The molybdopterin synthase sulfur carrier subunit from Synechococcales posed a problem in recognising two kinds of surface at once. The site combined nonpolar side chains on β-strands with neighbouring loops and a C-terminal tail containing proline, phenylalanine and glycine. Nonpolar groups favor burial, but a polar backbone gives up its water readily only when offered other hydrogen bonds.

Target sequence: MKGRQSGPVDSVQVLLFASLRDQAGWSDRCFPLNDPVVQTAREIWNQLELGDLPRVVLVAINQEIVSADHPVHAGDELAFLPPFTGG

Starting nanobody (VHH) sequence: QVQLVESGGGLVQPGGSLRLSCAASGFTFGDNWMTWVRQAPGKGPEWIAVILDDGTIFRTDSTKGRFTISRDNAKNTLYLQMTSLKPEDTALYYCAKLALYPGDLDYRGPGTQVTVSS

The predicted pose of the binder on its target:
């Protein structure tokens, strides 16, 4: 993933893992950004139409865990990791 | 059956270092995502880092790069190298295996206590 083509220049690559992938039916898609309006990770999540972002879902941009309110820029890799619900 | 057993915790002074280990059995370790999570008293769980089966790492910014997750698939062992420890790092640290497929379950170990105090 790192250093690889992340999709079209004006887009973000969205990764869904584990139960989130199963819920959505896909694991990896490029989404166009609303340039010049800067969007947050939460706003990108809302475009996925999976309901509100659960508080426990982790958000990572370029492999760094960040706030859901963190801005997303063209070429970013935006990952959502499901809550850890321990057995 | 899945078993995860953490070790390496203890009492340490601020600025110190610890290396946590997580011994895993009962599943194909190298094919699974592994994570370290910490839980301080009165707080919810906080993901420290996750390492995927292909070696990709996601990590929290909150530790400012002081913690490094790694794995040794030949030994079925997950590690967390902690440096420059601070009192706010005091927590129960546990490793976990994430469910990858429908019907699979998350598993965590009982944890190892890390206490940073002068």
């Amino acid at each position: 993933m790192k250093g690889r083509q992340s999709g079209p220049v004006d887009s973000v690559q969205v990764l869904l893992f584990a139960s989130l992938r199963d819920q959505a039916g896909w694991s990896d898609r490029c989404f166009p950004l609303n340039d010049p309006v800067v969007q947050t990770a939460r706003e990108i999540w809302n475009q996925l139409e999976l309901g509100d972002l659960p508080r426990v879902v982790l958000v990572a941009i370029n492999q760094e865990i960040v706030s859901a309110d963190h801005p997303v820029h063209a070429g970013d890799e935006l990952a959502f990791l499901p809550p850890f619900t321990g057995g | 059956q899945v078993q995860l057993v953490e070790s390496g915790g203890g009492l340490v002074q601020p600025g110190g270092s610890l290396r946590l280990s997580c011994a895993a059995s009962g599943f194909t370790f190298g094919d699974n995502w592994m994570t370290w999570v910490r839980q301080a008293p009165g707080k919810g769980p906080e993901w420290i880092a996750v390492i995927l089966d292909d070696g990709t790492i996601f990590r929290t910014d909150s530790t400012k790069g002081r913690f490094t997750i790694s794995r040794d698939n030949a030994k079925n062992t997950l590690y967390l190298q902690m440096t420059s420890l601070k009192p706010e790092d005091t927590a129960l640290y546990y490793c976990a295996k994430l469910a990858l497929y429908p019907g699979d379950l998350d598993y965590r170990g009982p944890g190892t206590q890390v206490t940073v105090s002068s």

Nothing here was measured: the structures were predicted, and every verdict on binding was inferred from them. Residues are numbered sequentially along each chain, not by an antibody scheme, and CDR1 to CDR3 are the nanobody's recognition loops. The starting design had no reliably modelled position on the target.

## Candidate 1

T56Q+I57L+F58M was predicted to be deleterious relative to the starting design. Within the binder's CDR2, it lengthened a polar side chain, moved an aliphatic branch and exchanged a ring for a flexible thioether. Neither design could be placed with confidence, so no contacts explained the decline.

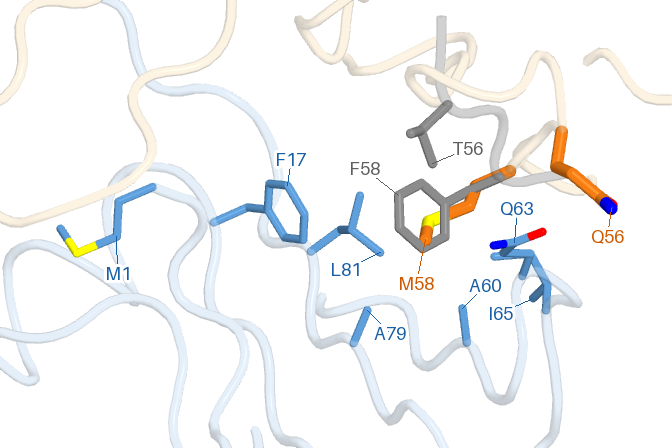
F58M and T56Q are shown with target residues including Phe17, Gln63 and Ile65, with old side chains gray, new ones orange and the target's blue. Throughout, dashed lines are the polar contacts of just the one model drawn; the description keeps to bonds found in a majority of the models.

## Candidate 2

F58M+A99Y was also less likely to bind than the start, by the model. It removed a ring from CDR2 and added one to CDR3, and the complex remained undefined. Both candidates so far shared F58M, but neither tested it alone.

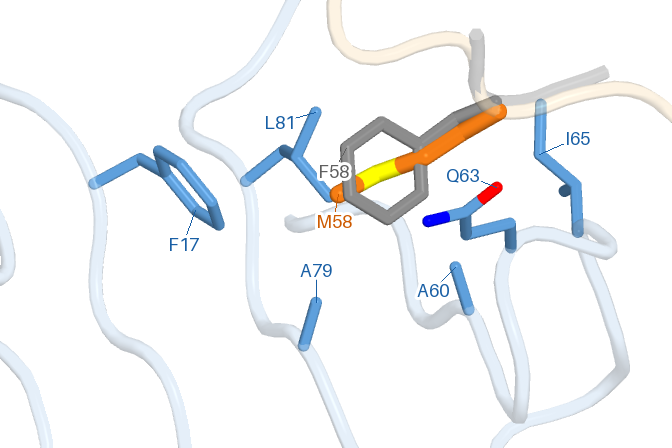
F58M is shown with target residues including Phe17, Ala60 and Leu81.

## Candidate 3

A99L+D106H was predicted to be beneficial, and it became the best design so far. A defined complex emerged, in which Leu99 of CDR3 lay against the target's Pro83 and Thr85 and formed a main-chain hydrogen bond with that proline. The binder's His106 also met the target's Thr85. A larger nonpolar surface and the loss of a carboxylate, which is costly to desolvate, may both have suited the tail. Their effects were not separated, and both were carried forward.

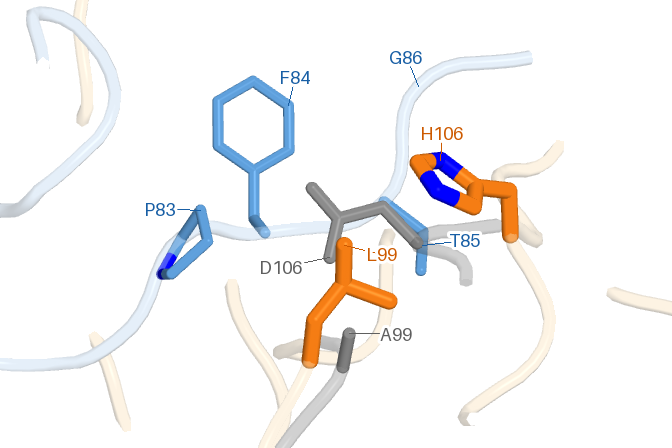
D106H and A99L are shown with target Pro83 to Gly86, the old binder overlaid on the new pose.

## Candidate 4

Adding A96T+L100S+H106Y was expected to give a much weaker binder than candidate 3. In that design's CDR3, Ala96 touched the target's Phe84 and His106 its Thr85, while Leu100 rested on its Ala18 and hydrogen-bonded through the backbone to its Ser19. The variant had no dependable placement. Serine offered less nonpolar surface, and the other two replacements may have crowded the tail.

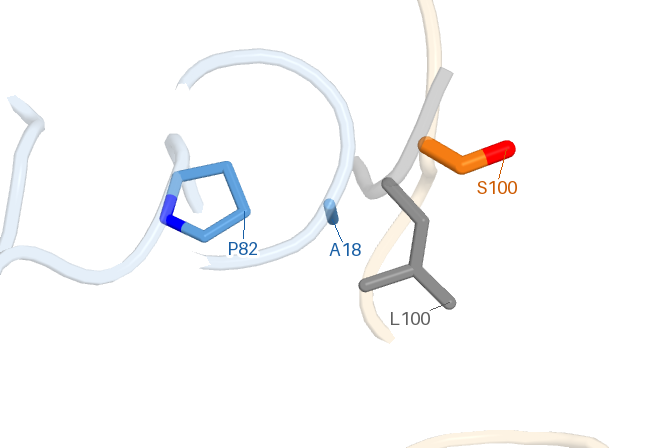
L100S is shown beside target Ala18 and Pro82.

## Candidate 5

I57T+Y101E was predicted to be strongly damaging. Ile57 in CDR2 had only grazed the target's Gln63, and Tyr101 in CDR3 had covered its Ala18. With both positions more polar, the model no longer settled on a complex. A carboxylate was plausibly a poor partner for alanine's methyl group in this arrangement of the loop.

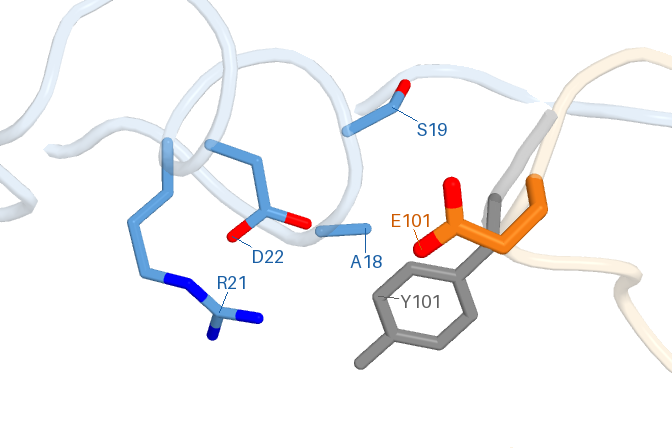
Y101E is shown with target Ala18, Ser19, Arg21 and Asp22.

## Candidate 6

With T35W+L99M+H106Q, binding became far less likely, by the model. All three binder positions had faced the target's tail: Thr35 of CDR1 at Phe84, Leu99 at Pro83 and Thr85, and His106 at Thr85. No clear binding mode survived, perhaps because an indole could not fit where threonine had sat.

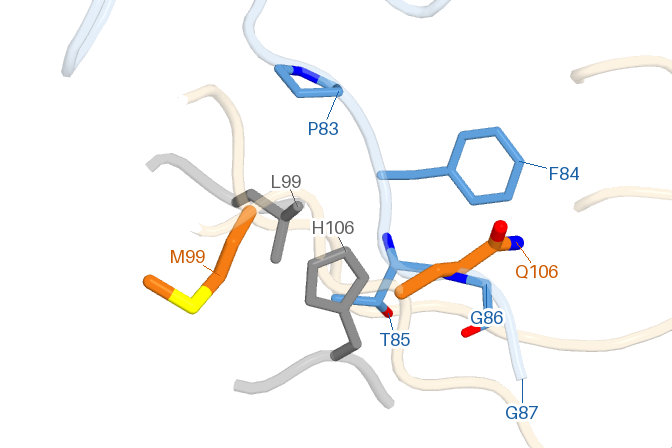
L99M and H106Q are overlaid on the earlier pose, with target Pro83 to Gly87.

## Candidate 7

W33F+L52F+Y101L was predicted to be highly deleterious. The binder's Trp33, in CDR1, had spanned the target's Phe17, Leu81 and Pro82, while Leu52 of CDR2 adjoined the same phenylalanine and Tyr101 met the target's Ala18. The variant's orientation was uncertain. A smaller ring at 33 and a bulkier group at 52 may have spoiled the fit despite remaining hydrophobic.

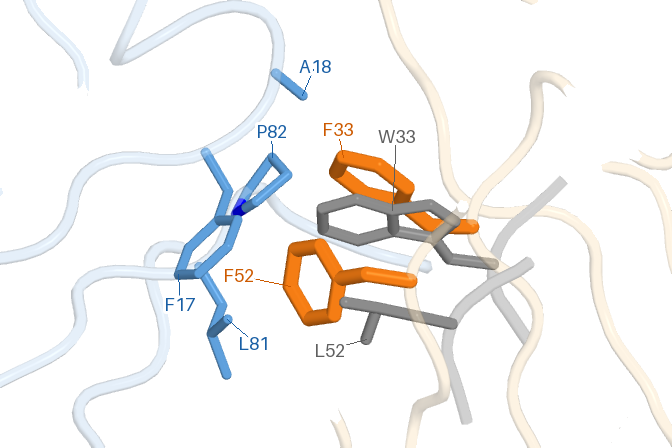
W33F and L52F are shown with target Phe17, Ala18, Leu81 and Pro82.

## Candidate 8

T35V+K97N+Y101A was expected to bind much more weakly. Previously, the binder's Thr35 had touched the target's Phe84, Lys97 of CDR3 had paired backbones with its Thr85, and Tyr101 had met its Ala18. The new complex was unresolved. Asparagine retained the backbone groups, so an altered loop shape or lost side-chain contacts seemed likelier causes.

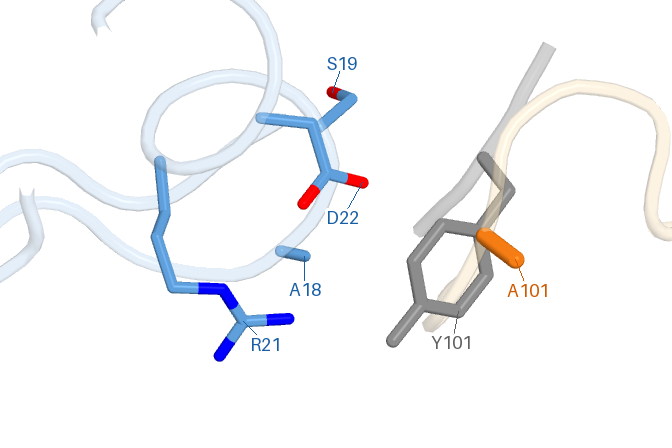
Y101A is shown near target Ala18, Ser19, Arg21 and Asp22.

## Candidate 9

For F58N+R59E+L99W, the predicted damage was severe. The binder's Phe58 had nestled among the target's Phe17, Ala60, Gln63, Ala79 and Leu81, and its neighbour Arg59 had made main-chain hydrogen bonds with the target's Gln63 and Ile65. No credible pose remained. A small amide probably matched that largely nonpolar patch badly, although the charge reversal and the bulk added near the target's Pro83 could also have contributed.

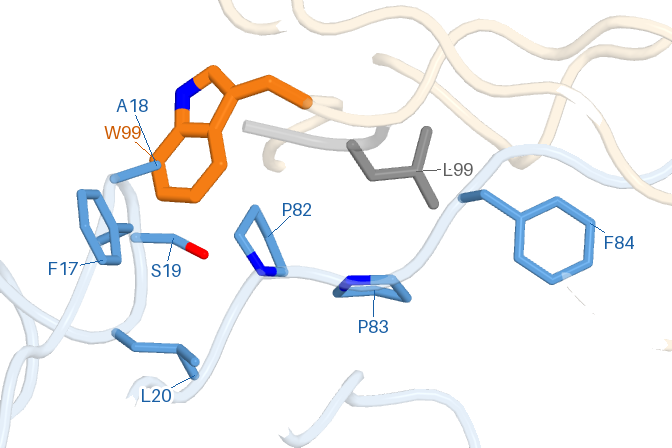
L99W is overlaid on the earlier pose, with target Phe17 to Leu20 and Pro82 to Phe84.

## Candidate 10

V50L+H106L+Y107V was far less likely to bind, by the model. Val50 of CDR2 had lightly brushed the target's Leu58 and Ile65. In CDR3, His106 had leaned on the target's Thr85 and the backbone of Tyr107 had hydrogen-bonded to it. The variant could not be placed reliably; purely aliphatic neighbours may have suited that threonine less well.

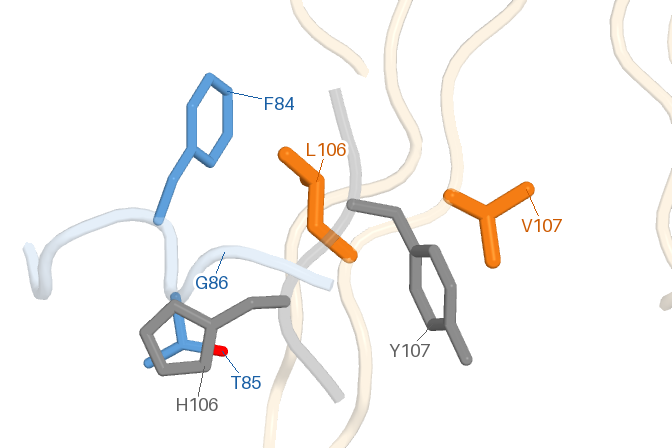
H106L and Y107V are shown with target Phe84, Thr85 and Gly86.

## Candidate 11

R59K+L98I+Y101K was predicted to be deleterious. Leu98 of CDR3 had lain along the target's Pro82, Pro83 and Phe84, while the binder's Arg59 supplied backbone pairing and Tyr101 contacted the target's Ala18. The interface became uncertain. Lysine preserved the charge at 59, but β-branching at 98 or a new charge at 101 could have disturbed the loop.

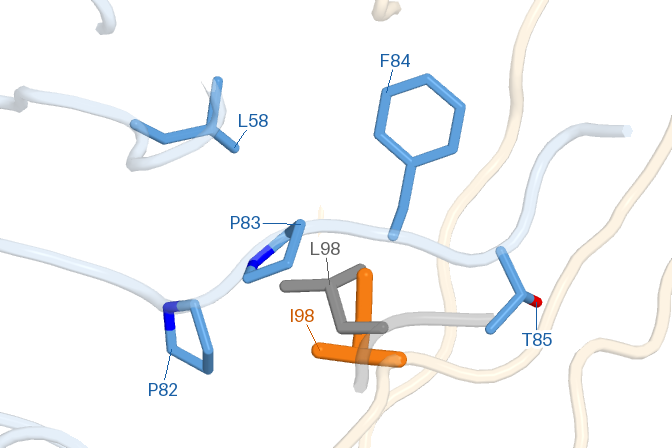
L98I is shown with target Leu58 and Pro82 to Thr85.

## Candidate 12

L99A+Y101G+H106E was expected to be a much weaker binder. It cut back the CDR3 side chains that had met the target's Pro83, Thr85 and Ala18, and returned an acid to position 106. This largely undid the changes of candidate 3, which may explain why the complex was again undefined.

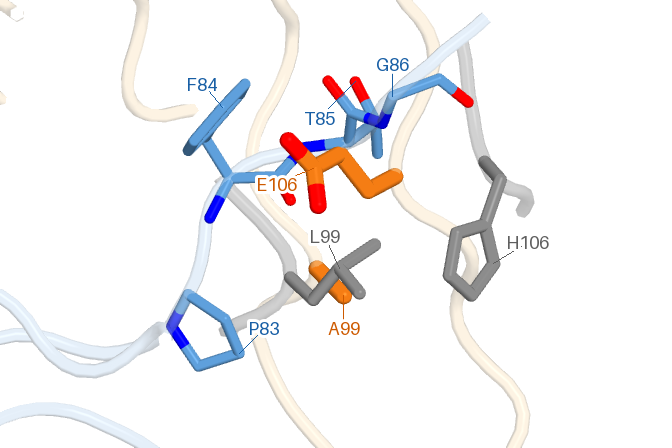
L99A and H106E are overlaid on the earlier pose, with target Pro83 to Gly86.

## Candidate 13

Y101E+H106E made binding less likely, by the model. Two carboxylates replaced the binder's rings at the target's Ala18 and Thr85, and no trustworthy pose resulted. Neither of those partners offered a positive charge to offset desolvation. The decline was milder than for candidate 12, possibly because the binder kept Leu99, though position 101 differed too.

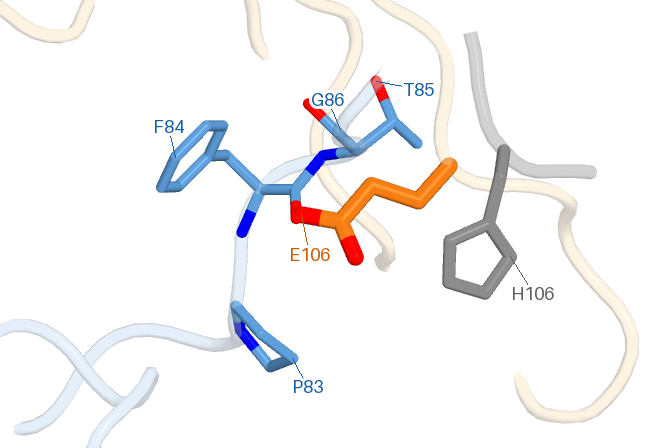
H106E is overlaid on the earlier pose, with target Pro83 to Gly86.

## Candidate 14

V50W+L99V was predicted to be very damaging. The binder's Val50 had only just reached the target's Leu58 and Ile65, but any spare room may have been too small for tryptophan. Valine at 99 also had less reach than leucine toward the target's Pro83 and Thr85. Without a reliable structure, neither explanation could be preferred.

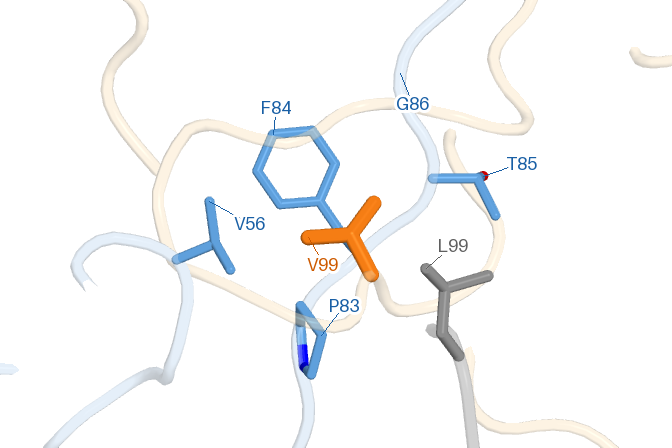
L99V is overlaid on the earlier pose, with target Val56 and Pro83 to Gly86.

## Candidate 15

W33I+A96I+Y101H was expected to weaken binding greatly. The binder lost the indole that covered the target's Phe17, Leu81 and Pro82, gained bulk beside its Phe84, and offered a smaller ring to its Ala18. The model found no convincing arrangement. Isoleucine probably could not reproduce tryptophan's flat face, although that substitution was not isolated.

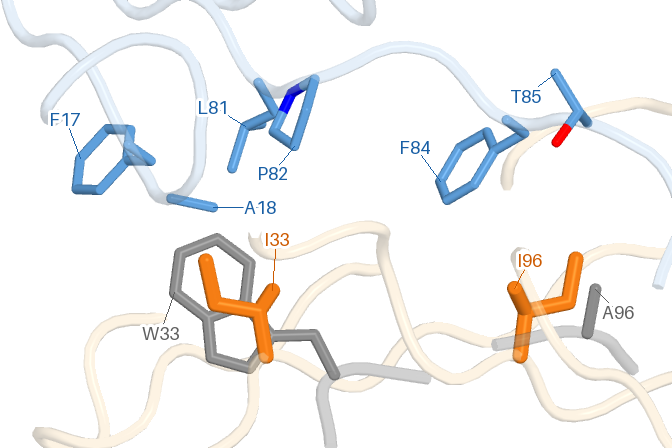
W33I and A96I are shown with target residues including Phe17, Leu81, Pro82 and Phe84.

## Candidate 16

With F58Y+R59F+A96N, the nanobody was much less likely to bind, by the model. Tyrosine added a hydroxyl to the ring facing the target's Phe17, Ala60 and Ala79, and asparagine brought an amide to the position beside its Phe84. Burying either without a partner could have been costly. Whether the binder's Phe59 kept the backbone pairing was unknown, since the pose was unreliable.

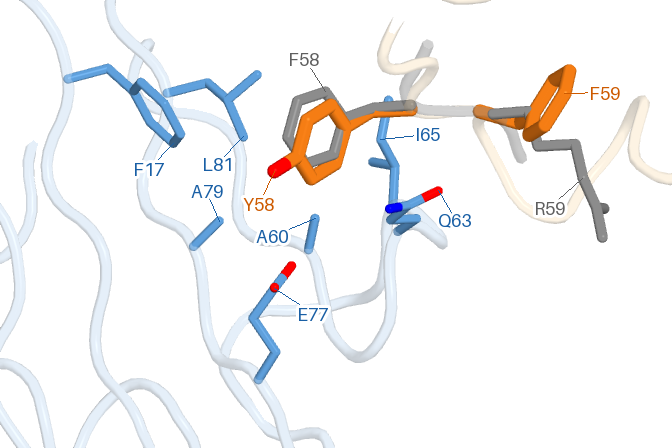
F58Y and R59F are shown with target residues including Phe17, Ala60, Gln63 and Ile65.

## Candidate 17

L100Y+H106T+Y107Q was predicted to be damaging, leaving candidate 3 the best design so far. The binder's Leu100 had engaged the target's Ala18 and Ser19, and His106 and Tyr107 its Thr85. The variant lacked a defined interface. Because the hydrogen bonds had used the binder's backbone, the substitutions may have acted through packing or loop shape.

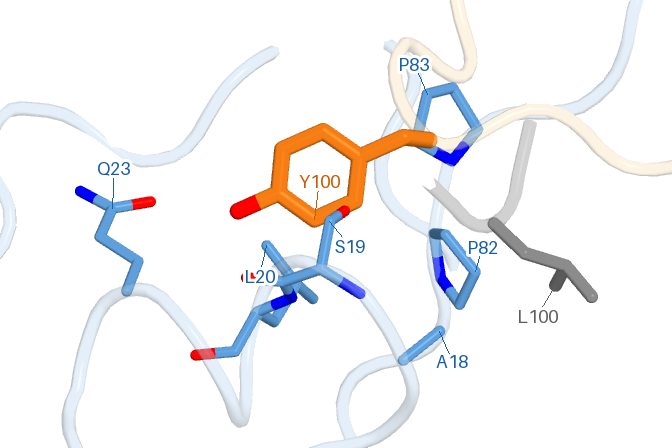
L100Y is overlaid on the earlier pose, with target residues including Ala18, Ser19 and Pro82.

## Candidate 18

I57T+L98G+Y101E was predicted to be strongly advantageous, and all three substitutions entered the best design so far. It differed from candidate 5 only by L98G, so in this background glycine turned a large predicted loss into a large gain.

The binder shifted on the target. Where Leu98 had pressed against the target's Pro82, Pro83 and Phe84, Gly98 merely skimmed its Phe84 and Thr85. The binder's Thr57 made a backbone hydrogen bond to the target's Gln63, and position 101, now glutamate, moved from the target's Ala18 to its Val56. The binder's Trp33 gained contacts with the target's Ala18 and Phe84, and Lys97 gained a hydrogen bond to the backbone of its Thr85.

In exchange, the target's Phe84 lost contact with the binder's Val37 and Trp47, and the binder's Leu99 switched its main-chain partner from the target's Pro83 to Phe84. Removing a side chain and freeing the backbone plausibly let CDR3 and the tail settle into a better register.

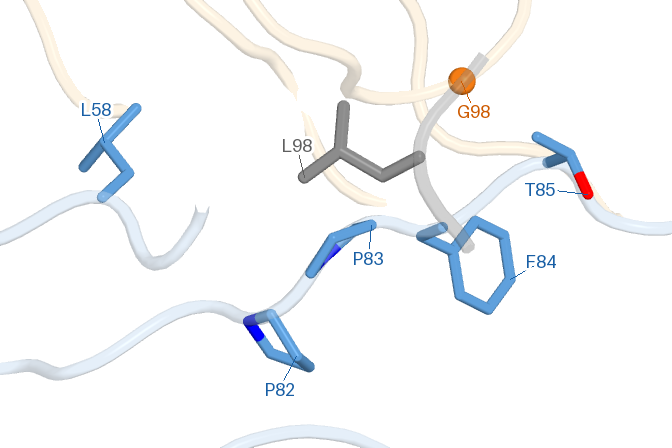
L98G is shown with target Leu58 and Pro82 to Thr85.

## Candidate 19

R59H+K97L+L99N was expected to be a far weaker binder than candidate 18. Here the complex stayed defined. The binder's His59 and Asn99 preserved their main-chain hydrogen bonds, and Phe58 even gained contact with the target's Ile65. However, Leu97 only rested on the target's Gly86, whereas lysine had hydrogen-bonded to the backbone of its Thr85 and Gly87. Asn99 also lost leucine's packing against the target's Leu58 and Leu81. These side-chain losses probably accounted for the decline, in unknown shares.

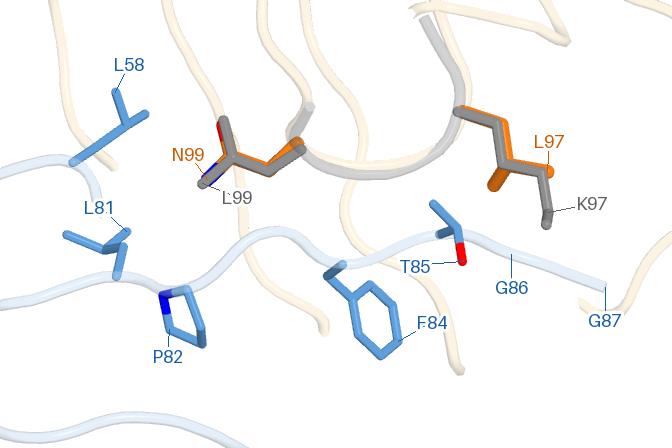
L99N and K97L are shown with target residues including Leu58, Leu81 and Phe84 to Gly87.

## What the site asked of a binder

The best design overall was candidate 18, which carried I57T+L98G+A99L+Y101E+D106H and was far more likely to bind than the start, by the model.

Final sequence: QVQLVESGGGLVQPGGSLRLSCAASGFTFGDNWMTWVRQAPGKGPEWIAVILDDGTTFRTDSTKGRFTISRDNAKNTLYLQMTSLKPEDTALYYCAKGLLEPGDLHYRGPGTQVTVSS

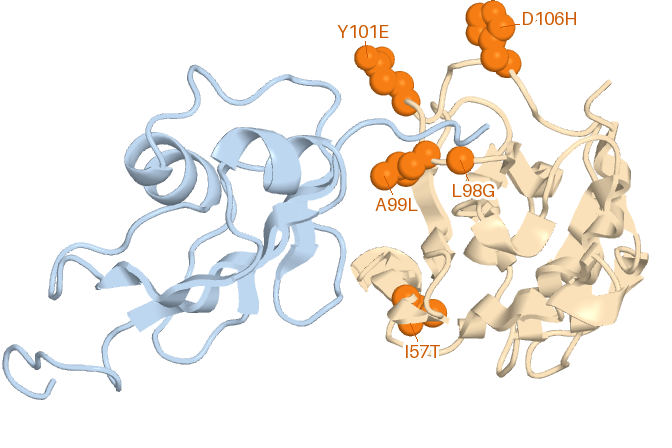
The whole final complex is shown with the target pale blue, the binder pale orange and side chains that differ from the start as orange spheres.

The predictions favored a hydrophobic centre on the binder: a broad indole at 33 reaching from the target's Phe17 to its Phe84, a plain phenyl ring at 58 over the strands, and leucine at 99 against the target's Leu58 and Leu81. The binder's Trp47, Leu52 and Leu100 extended this packing. Hydrogen bonds flanked it, from the binder's backbone at 57 and 59 to the target's Gln63 to Ile65 loop, and from a long donor, Lys97, to the tail's backbone.

The clearest single preference was for glycine over leucine at binder position 98, shown only alongside Thr57 and Glu101. The individual worth of those two was not established, nor was that of His106, which was not among the final contacts.

The predictions disfavored combinations that shrank the binder's Trp33, put polar groups at 58, replaced Leu99 or Lys97, or added bulk at 35, 50 or 96. Since those substitutions always came with others, each remained a caution rather than an independent rule.